Interviewer: The target is the hydrogenase maturation factor HypA from a Lentisphaerota bacterium: MHELAIATALAESLIEYMQKHNVKVSCAHVRVGLLSGIDPVALEFAWEPAVENFAGCGLENCKLKINQALLQHRCSECGKVFEFKNWQIECPECKKETLRRESGSEFVLESIEVEDV

The starting binder is this antibody Fv: VH: EVQLQESGPSLVKPSQTLSLTCSVTGDSTRLILVSWIRKFPGNKLEYMGYILYNGKTGYHPSLKSRISITRDTSKNQYYLQLNSVTTEDTATYYCASILQGVWGAGTTVTVSS VL: DIVLTQSPATLSVTPGDSVSLSCRASQSVEFYLHWYQQKSHESPRLLIKYASQLLSGIPSRFSGSGSGTDFTLSINSVETEDFGMYFCQQLYKKLFTFGGGTKLEIK

Co-folded model of the target and the binder:
């Protein structure tokens, strides 16, 4: 299962962070690109089982918050960045087919909320 | 590709238990949850509940006292049980993988004396 | 519970018209909103995932927009095969509720 493997890797990373910094993580904020192939609801359902594989780790009450990112494009003529819900080729400023997509396949741990141990 | 097919009785008497089977065929390797949904006369859809690949379930609060969703992994089958039915439970019942957008053909159940 | 209100209840149009169907949520569902089509004697067909992601094999005349509480399904130049019921579904809170539906019918 694709999303279960992702959730497991995230849990491992958070456990390493908690051990290194002696904290508890209460919430993990992830940013998911529209073209990543990751289904947000499938990832949410995979989270609890993934955490259960590390019983006693301190993640049992950690919430997963998923933010879906728009597609970033850069115009090769003017250098400006634009965000769209779908793929675009025409720059709104230059009116030329100069847009290059720069994002969309990312899965990024953006932030965490921590508590003292 | 995954396929789902509902089976069970078309007529159930009030106060009895409705039992339906969802048979899964094809590639089920991406099947993380199975949902039961019903459509009432008048085209209203109700999400009844789900069962995850690890056996955990979630039920609509209005049905929680009467509903059970189970599975048999060796048969690749999923089951809906709805106790103490009334005529208001008359509907077309679907099993679905809503995350993949795959639904069974549906089975119509009439609750009548 | 999150209530999804679809409007109008019925929309009568001529093939070739462009239409918009509304789904309003009682609280924010962020982007967790799917759109389905259901024709007579058929199972629901998923058209759009997560407000705006058109599924493979769905005609490009369908599009979705919105976030939070207000969502729109648009059909550019309705075709005869498009008539039927349309439902929205929220996936923000588990126990994924559906809207009451909009019937798209020939005028």
């Amino acid at each position: 299962m694709h999303e279960l493997a992702i959730a497991t890797a995230l849990a491992e990373s958070l456990i390493e962070y908690m051990q290194k910094h002696n904290v508890k993580v209460s919430c993990a904020h992830v940013r998911v690109g529209l073209l990543s192939g990751i289904d947000p609801v499938a990832l949410e359902f995979a989270w609890e089982p993934a955490v259960e594989n590390f019983a006693g780790c301190g993640l049992e009450n950690c919430k997963l918050k998923i933010n879906q990112a728009l597609l970033q494009h850069r115009c090769s003529e003017c250098g400006k960045v634009f965000e769209f819900k779908n793929w675009q080729i025409e720059c709104p400023e230059c009116k030329k087919e100069t847009l290059r997509r720069e994002s969309g396949s990312e899965f990024v741990l953006e932030s965490i909320e921590v508590e003292d141990v | 590709e995954v396929q789902l097919q509902e089976s069970g009785p078309s007529l159930v008497k009030p106060s009895q238990t409705l039992s339906l089977t969802c048979s899964v065929t094809g590639d089920s390797t991406r099947l993380i949850l199975v949902s039961w949904i019903r459509k009432f006369p008048g085209n209203k859809l109700e999400y009844m509940g789900y069962i995850l690949y690890n056996g955990k379930t979630g039920y609509h609060p209005s049905l929680k006292s009467r509903i059970s969703i189970t599975r048999d992994t060796s048969k690749n089958q999923y089951y809906l049980q709805l106790n103490s039915v009334t005529t208001e439970d008359t509907a077309t019942y679907y099993c679905a993988s809503i995350l993949q957008g795959v639904w069974g053909a549906g089975t119509t159940v009439t609750v009548s004396s | 519970d999150i209530v999804l209100t679809q409007s109008p209840a019925t929309l009568s149009v001529t093939p070739g018209d462009s239409v918009s169907l509304s789904c309003r949520a009682s609280q924010s569902v962020e982007f967790y909103l799917h759109w389905y089509q259901q024709k007579s004697h058929e199972s629901p067909r998923l058209l759009i995932k997560y407000a705006s992601q058109l599924l493979s094999g769905i005609p490009s005349r369908f599009s979705g927009s919105g976030s939070g509480t207000d969502f729109t399904l648009s059909i550019n130049s309705v075709e005869t095969e498009d008539f039927g019921m349309y439902f929205c579904q929220q996936l923000y809170k588990k126990l994924f509720t559906f809207g009451g539906g909009t019937k798209l019918e020939i005028k």

Where do they meet?

Designer: Mainly on a helical surface of the target, where P40, V41, A42, F45 and P49 lie among the acidic D39, E44, E48 and E52. Its N-terminus and its K65, Q68 and K85 border the site. HC and LC mark the antibody's heavy and light chains, each numbered sequentially. Every structure and binding outcome here is computed, not measured.

Interviewer: Take HC Y50N with LC Y50V. HC Y50 rests on the target's F45, while LC Y50 lies against D39, P40 and V41, hydrogen bonding to D39 and the V41 backbone. Is predicted binding better or worse than at the start?

Designer: Far worse, with no dependable pose. Both replacements are smaller, so lost ring surface and hydrogen bonds are plausible causes.

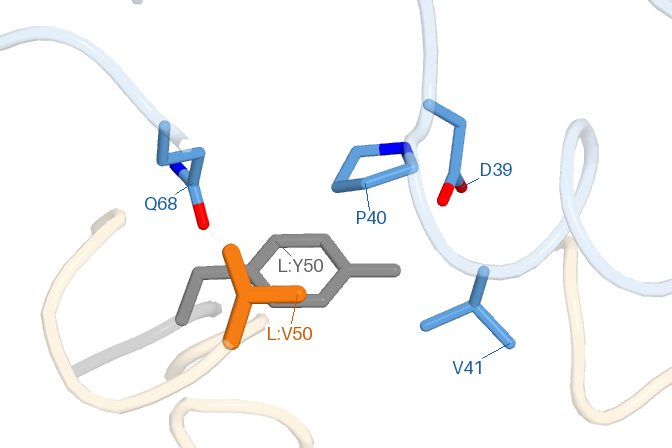
LC Y50V beside target D39, P40 and V41, with the old side chain gray, the new one orange and target residues blue. The close-ups each come from a single predicted structure, whose polar contacts are dashed; only those that persist from model to model count as bonds in the text.

Interviewer: Consider HC Y53E with LC Y50F. HC Y53, in CDR-H2, covers the target's M1, L4 and P49. Is this mutant predicted to bind worse?

Designer: Yes, much worse, and its placement is uncertain. It probably suffers from putting a charge against nonpolar residues, removing LC Y50's hydroxyl, or both.

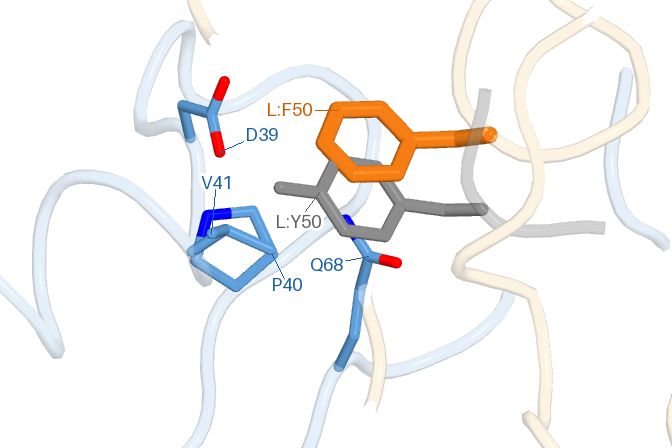
LC Y50F with target D39, P40 and V41.

Interviewer: In CDR-L1, LC F31 touches the target's P40 and Q68, and LC Y32 touches P40 and V41 and hydrogen bonds to E44. True or false: LC F31L/Y32V is predicted to bind less tightly.

Designer: False, it's roughly equal. The leucine meets the target's K85 and the valine only grazes V41. HC Y53 leaves M1, while HC N54 gains a hydrogen bond to E52, which may partly compensate. The starting design remains the running best.

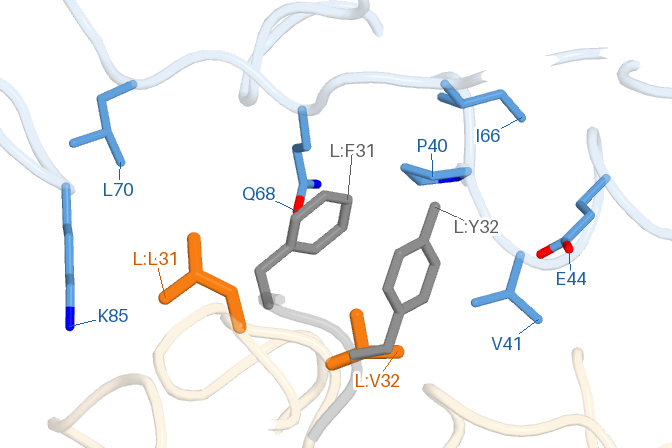
LC F31L/Y32V near target P40, V41, E44, Q68 and K85.

Interviewer: Assume HC Y50K and LC Y50R replace the tyrosines at the target's F45 and D39. Is binding predicted to drop?

Designer: Yes, steeply, and no reliable pose emerges. Positive charges might seem suited to an acidic target, but these positions also face nonpolar surface, which a tyrosine ring probably covers better.

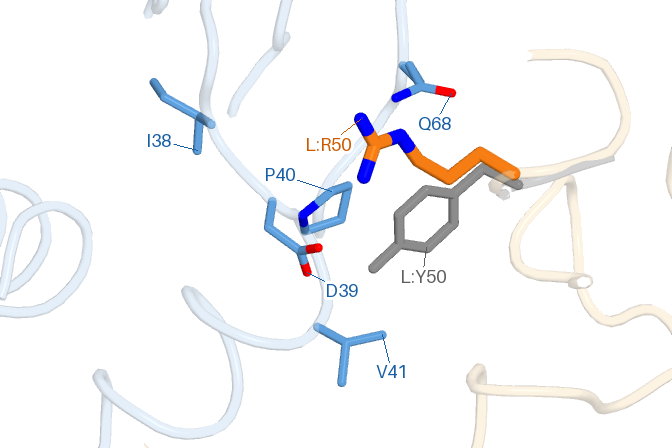
LC Y50R, overlaid on the earlier pose, with target D39, P40 and V41.

Interviewer: What about LC K49Y/L91G? The framework lysine forms a salt bridge with the target's D39, and the CDR-L3 leucine contacts V41. Better or worse in the prediction?

Designer: Far worse, without a trustworthy pose. The mutant gives up both a charge pair and a hydrophobic side chain, and either could be responsible.

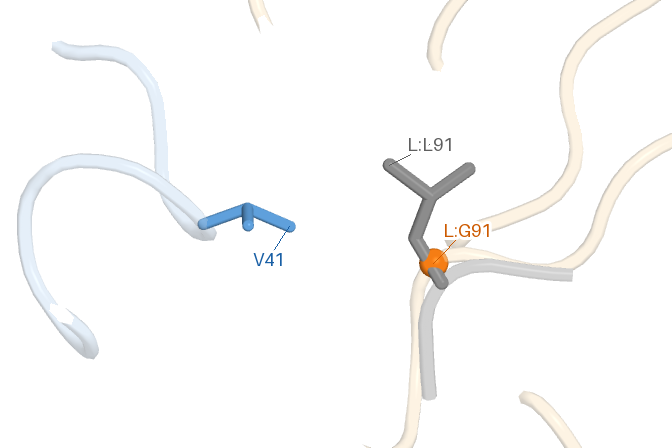
LC L91G, overlaid on the earlier pose, with target V41.

Interviewer: Now HC R30N/Y53F. R30, in CDR-H1, brushes the target's H2 and E3, and Y53 sits on M1, L4 and P49. Is modelled binding worse?

Designer: No, it's better, and this becomes the running best. HC N30 hydrogen bonds to the H2 backbone and HC F53 keeps the tyrosine's contacts, though HC I32 loses A42. The new bond may help, as may a less polar ring on that hydrophobic patch.

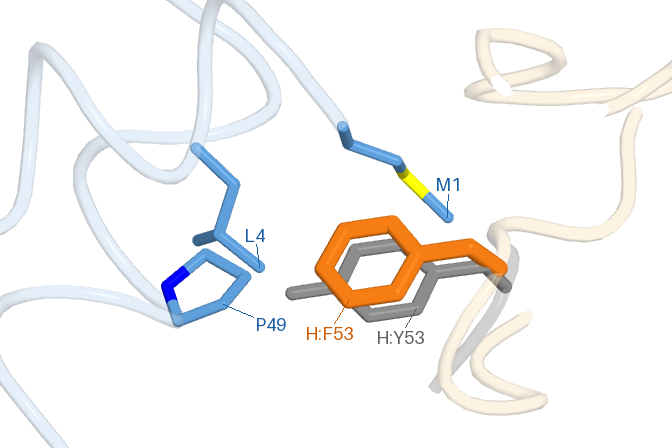
HC Y53F with target M1, L4 and P49.

Interviewer: HC F53H changes that ring, and LC Y50F removes the hydroxyl beside the target's D39. True or false: together they weaken predicted binding.

Designer: True. HC H53 loses the target's M1, and LC F50 loses V41 and the tyrosine's hydrogen bonds. HC N30 picks up bonds to E3, apparently too little to compensate.

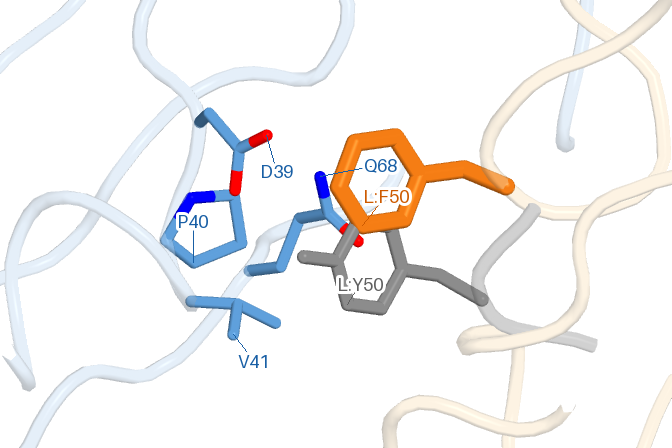
LC Y50F alongside target D39, P40 and V41.

Interviewer: Suppose HC Y50M/L99Y. Y50 contacts the target's F45, and L99, in CDR-H3, contacts V41 and A42. Is binding expected to fall?

Designer: Yes, sharply, and the pose is unresolved. Tyrosine may be too bulky for the leucine's space, or methionine a poor substitute for the ring at F45.

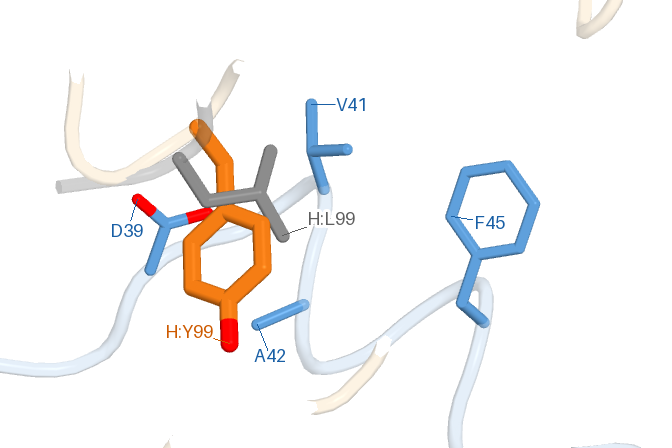
HC L99Y with target D39, V41, A42 and F45.

Interviewer: How does LC Y32F/Y50R compare in the prediction? Here Y32 touches the target's V41 and bonds to E44, while Y50 bonds to D39 and the V41 backbone.

Designer: Far worse, with no credible pose. I suspect the arginine more, since LC Y32 has been replaced before without an overall cost, but that is an inference.

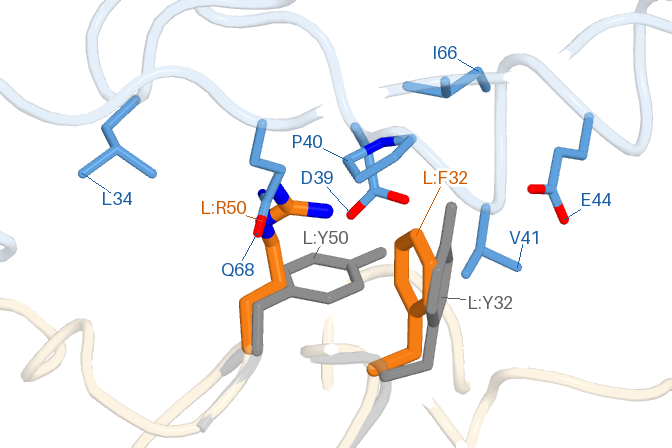
LC Y32F/Y50R, overlaid on the earlier pose, near target D39, P40, V41 and E44.

Interviewer: Take HC I32V with LC S52H. The isoleucine touches the target's M1, and the serine, in CDR-L2, touches K85. Is predicted binding worse than the running best?

Designer: No, they're comparable, and neither mutation is kept. HC V32 contacts M1 and A42, while LC H52 keeps K85, reaches L34 and hydrogen bonds to Q68. Extra contacts don't necessarily bring a gain.

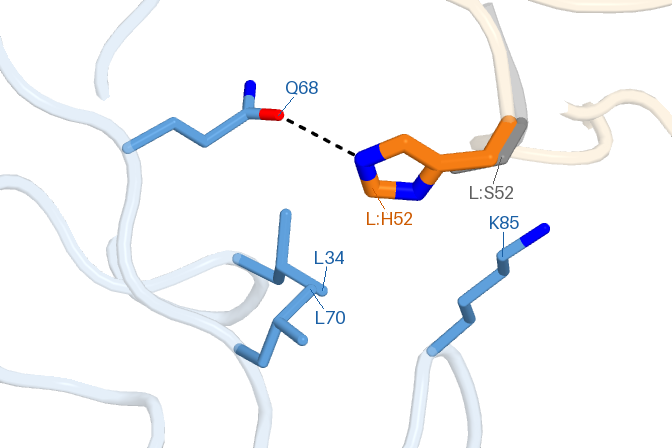
LC S52H with target L34, Q68 and K85.

Interviewer: HC L52M changes a CDR-H2 residue lying on the target's F45, and LC S52T changes that same serine by K85. True or false: the pair is predicted to bind less tightly.

Designer: False, it binds more tightly in the model and becomes the running best. HC M52 spans F45 and P49, while LC T52 still touches K85. Methionine's longer, flexible chain may follow the helix better, although the threonine could contribute too.

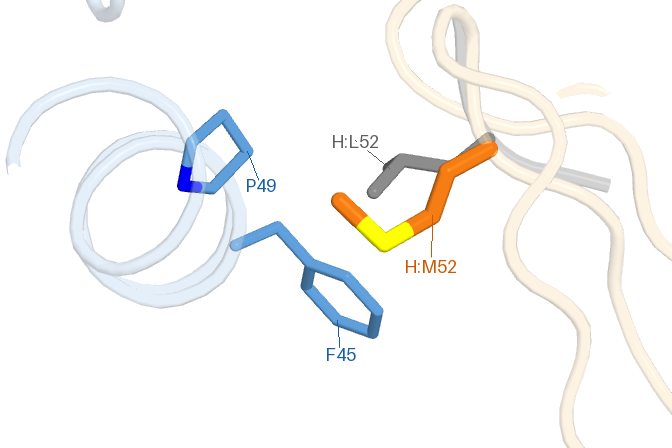
HC L52M with target F45 and P49.

Interviewer: Assume HC M52W with LC F31S, changing that methionine and the ring on the target's P40 and Q68. Does predicted binding drop?

Designer: Yes, by a lot. HC W52 holds only F45, and LC S31 scarcely reaches Q68. HC F53 also loses P49 and HC N30 its bond to H2, suggesting that tryptophan displaces its neighbors.

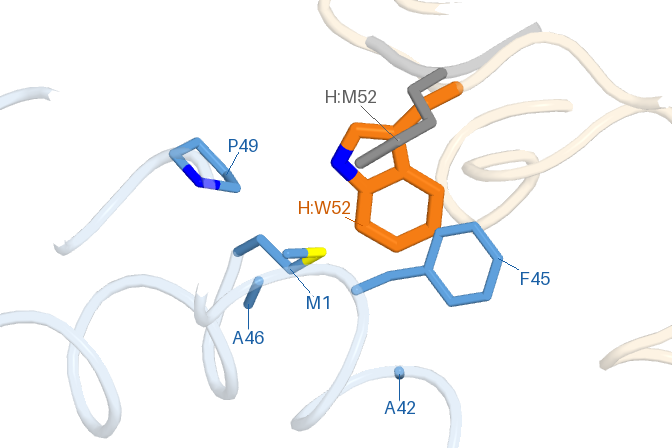
HC M52W near target M1, F45 and P49.

Interviewer: In CDR-H1, HC T29 skims the target's M1 and HC L33 contacts F45. Would HC T29S/L33F be predicted to bind better or worse?

Designer: Better, so both mutations join the running best. HC F33 bridges V41 and F45, and HC L99 now reaches D39. With HC S29 still only skimming M1, fuller packing by the ring is the likelier explanation.

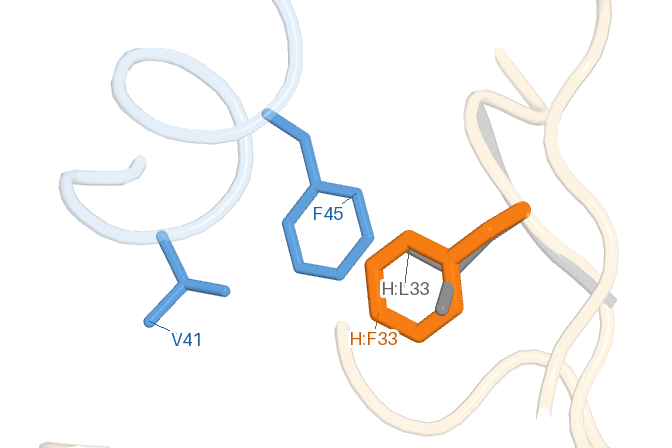
HC L33F with target V41 and F45.

Interviewer: LC F31V/Y32K replaces the rings covering the target's P40, V41 and Q68, including the tyrosine bonded to E44. Is that worse in the model?

Designer: Yes, worse. LC K32 forms a salt bridge with E44 and LC V31 keeps Q68, but neither covers P40 or V41. LC E30 also loses its salt bridge to K65. The new charge pair apparently can't offset those losses.

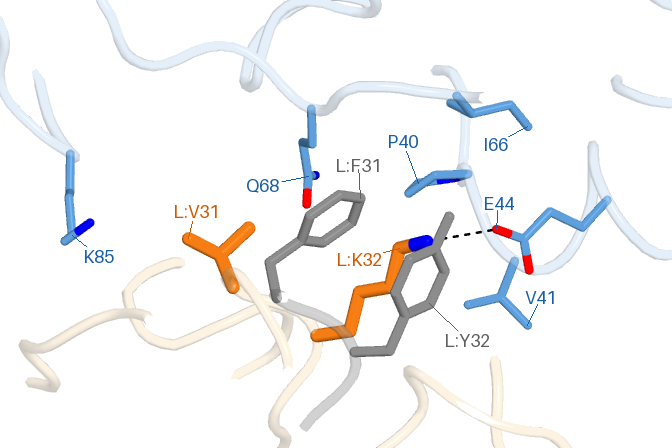
LC F31V/Y32K with target P40, V41, E44 and Q68.

Interviewer: LC Y32V/Y50F alters the tyrosines that flank the target's P40 and V41 and bond to E44 and D39. True or false: predicted binding weakens.

Designer: True, greatly. LC V32 hardly meets V41, and LC F50 touches P40 and V41 without hydrogen bonding. HC I32 loses F45, HC L99 loses D39 and LC F31 loses P40. Valine at LC 32 was tolerated in an earlier mutant that kept LC Y50, so that tyrosine may be the more important anchor.

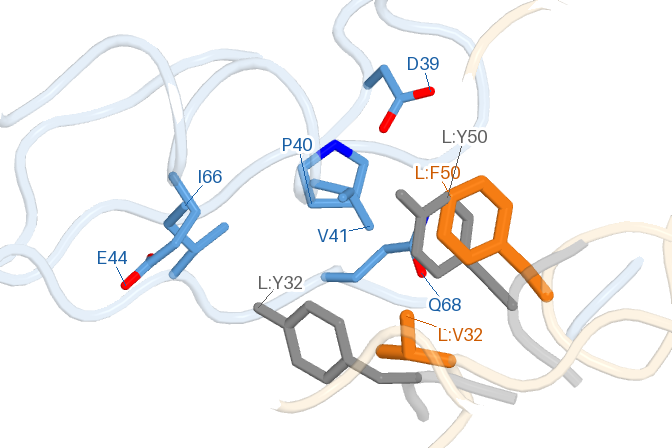
LC Y32V/Y50F with target D39, P40, V41 and E44.

Interviewer: Suppose HC F33L with LC L91F. Both original residues contact the target's V41, and HC F33 also meets F45. Is binding predicted to fall?

Designer: Yes, a long way. HC L33 retains only F45, while LC F91 stays on V41. The contacts of HC I32 with F45, HC L99 with D39 and LC E30 with K65 disappear. Moving the ring to the other chain doesn't seem to preserve the fit.

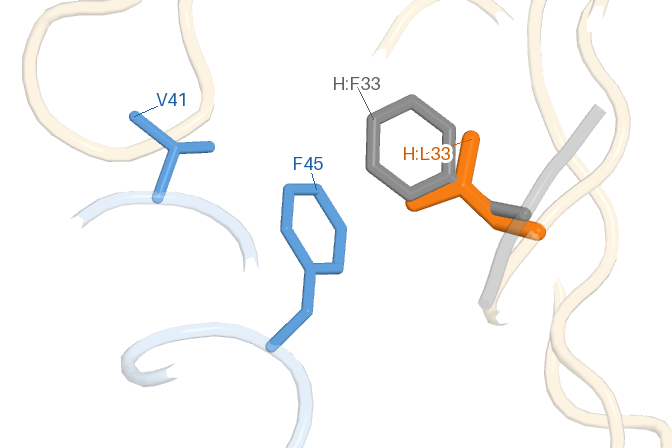
HC F33L with target V41 and F45.

Interviewer: And LC F31G/L91Y, changing the ring on the target's P40 and Q68 and the leucine on V41? Better or worse, as computed?

Designer: Worse. LC G31 makes no lasting contact, and LC Y91 stays on V41, which LC F96 now touches too. LC Y32 loses its bond to E44, LC E30 its bridge to K65 and HC L99 its contact with D39. Missing packing, a flexible glycine or crowding by tyrosine could each contribute.

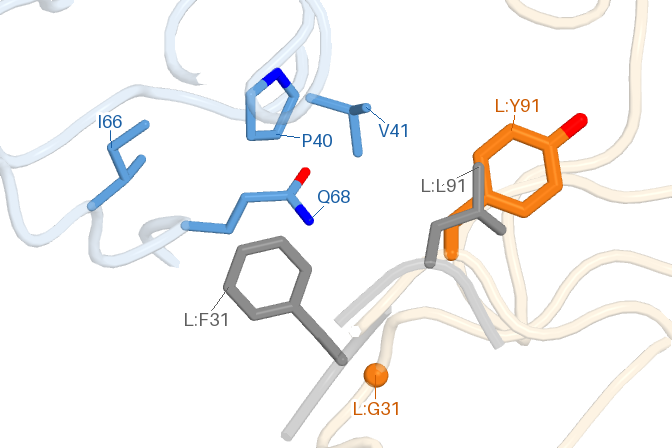
LC F31G/L91Y with target P40, V41 and Q68.

Interviewer: HC F33L/Y50I replaces two rings on the target's F45, with F33 also touching V41. Is predicted binding worse?

Designer: Yes, far worse. Both new side chains still touch F45, but HC L33 misses V41, HC I32 loses F45 and HC L99 loses D39. Branched aliphatic residues probably enclose this patch less well than rings.

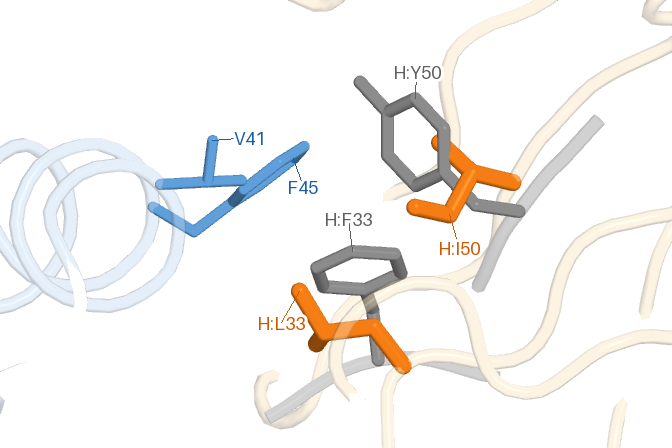
HC F33L/Y50I with target V41 and F45.

Interviewer: Which design comes out best overall?

Designer: The one carrying HC T29S/R30N/L33F/L52M/Y53F and LC S52T: VH: EVQLQESGPSLVKPSQTLSLTCSVTGDSSNLIFVSWIRKFPGNKLEYMGYIMFNGKTGYHPSLKSRISITRDTSKNQYYLQLNSVTTEDTATYYCASILQGVWGAGTTVTVSS VL: DIVLTQSPATLSVTPGDSVSLSCRASQSVEFYLHWYQQKSHESPRLLIKYATQLLSGIPSRFSGSGSGTDFTLSINSVETEDFGMYFCQQLYKKLFTFGGGTKLEIK

Its predicted binding is far better than the starting design's, with moderate confidence in the interface.

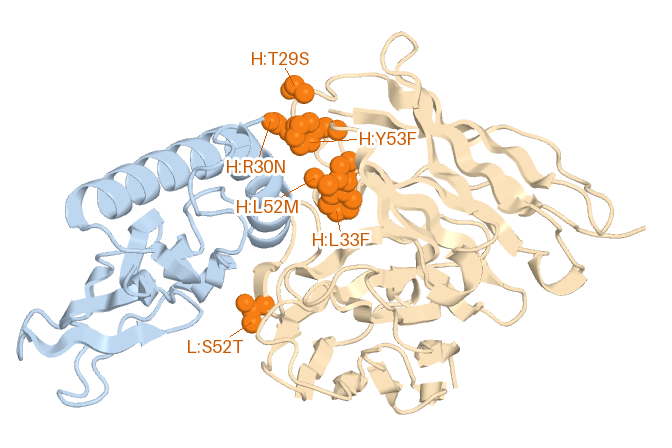
The final complex, with the target pale blue, the binder pale orange and side chains that differ from the start as orange spheres.

Interviewer: So what does this target want from a binder?

Designer: The mutations came in pairs, so individual roles are inferred. The predictions favor close hydrophobic packing around the target's V41 and F45, with rings at HC 33 and 50, methionine at HC 52, and leucines at HC 99 and LC 91. They favor phenylalanine at HC 53 over M1, L4 and P49, with asparagine at HC 30 near the H2 backbone.

At the target's D39, P40 and V41, they favor tyrosine at LC 50, which offers both a ring and a hydroxyl. LC F31 and Y32 add useful cover but appear more replaceable. The best design also keeps salt bridges from HC K56 to E48 and E52, LC K49 to D39, and LC E30 to K65.

The predictions argue against replacing either Y50, trading packing rings for charges, cutting contact residues down to glycine, or putting bulky rings at HC 52, HC 99 or LC 91.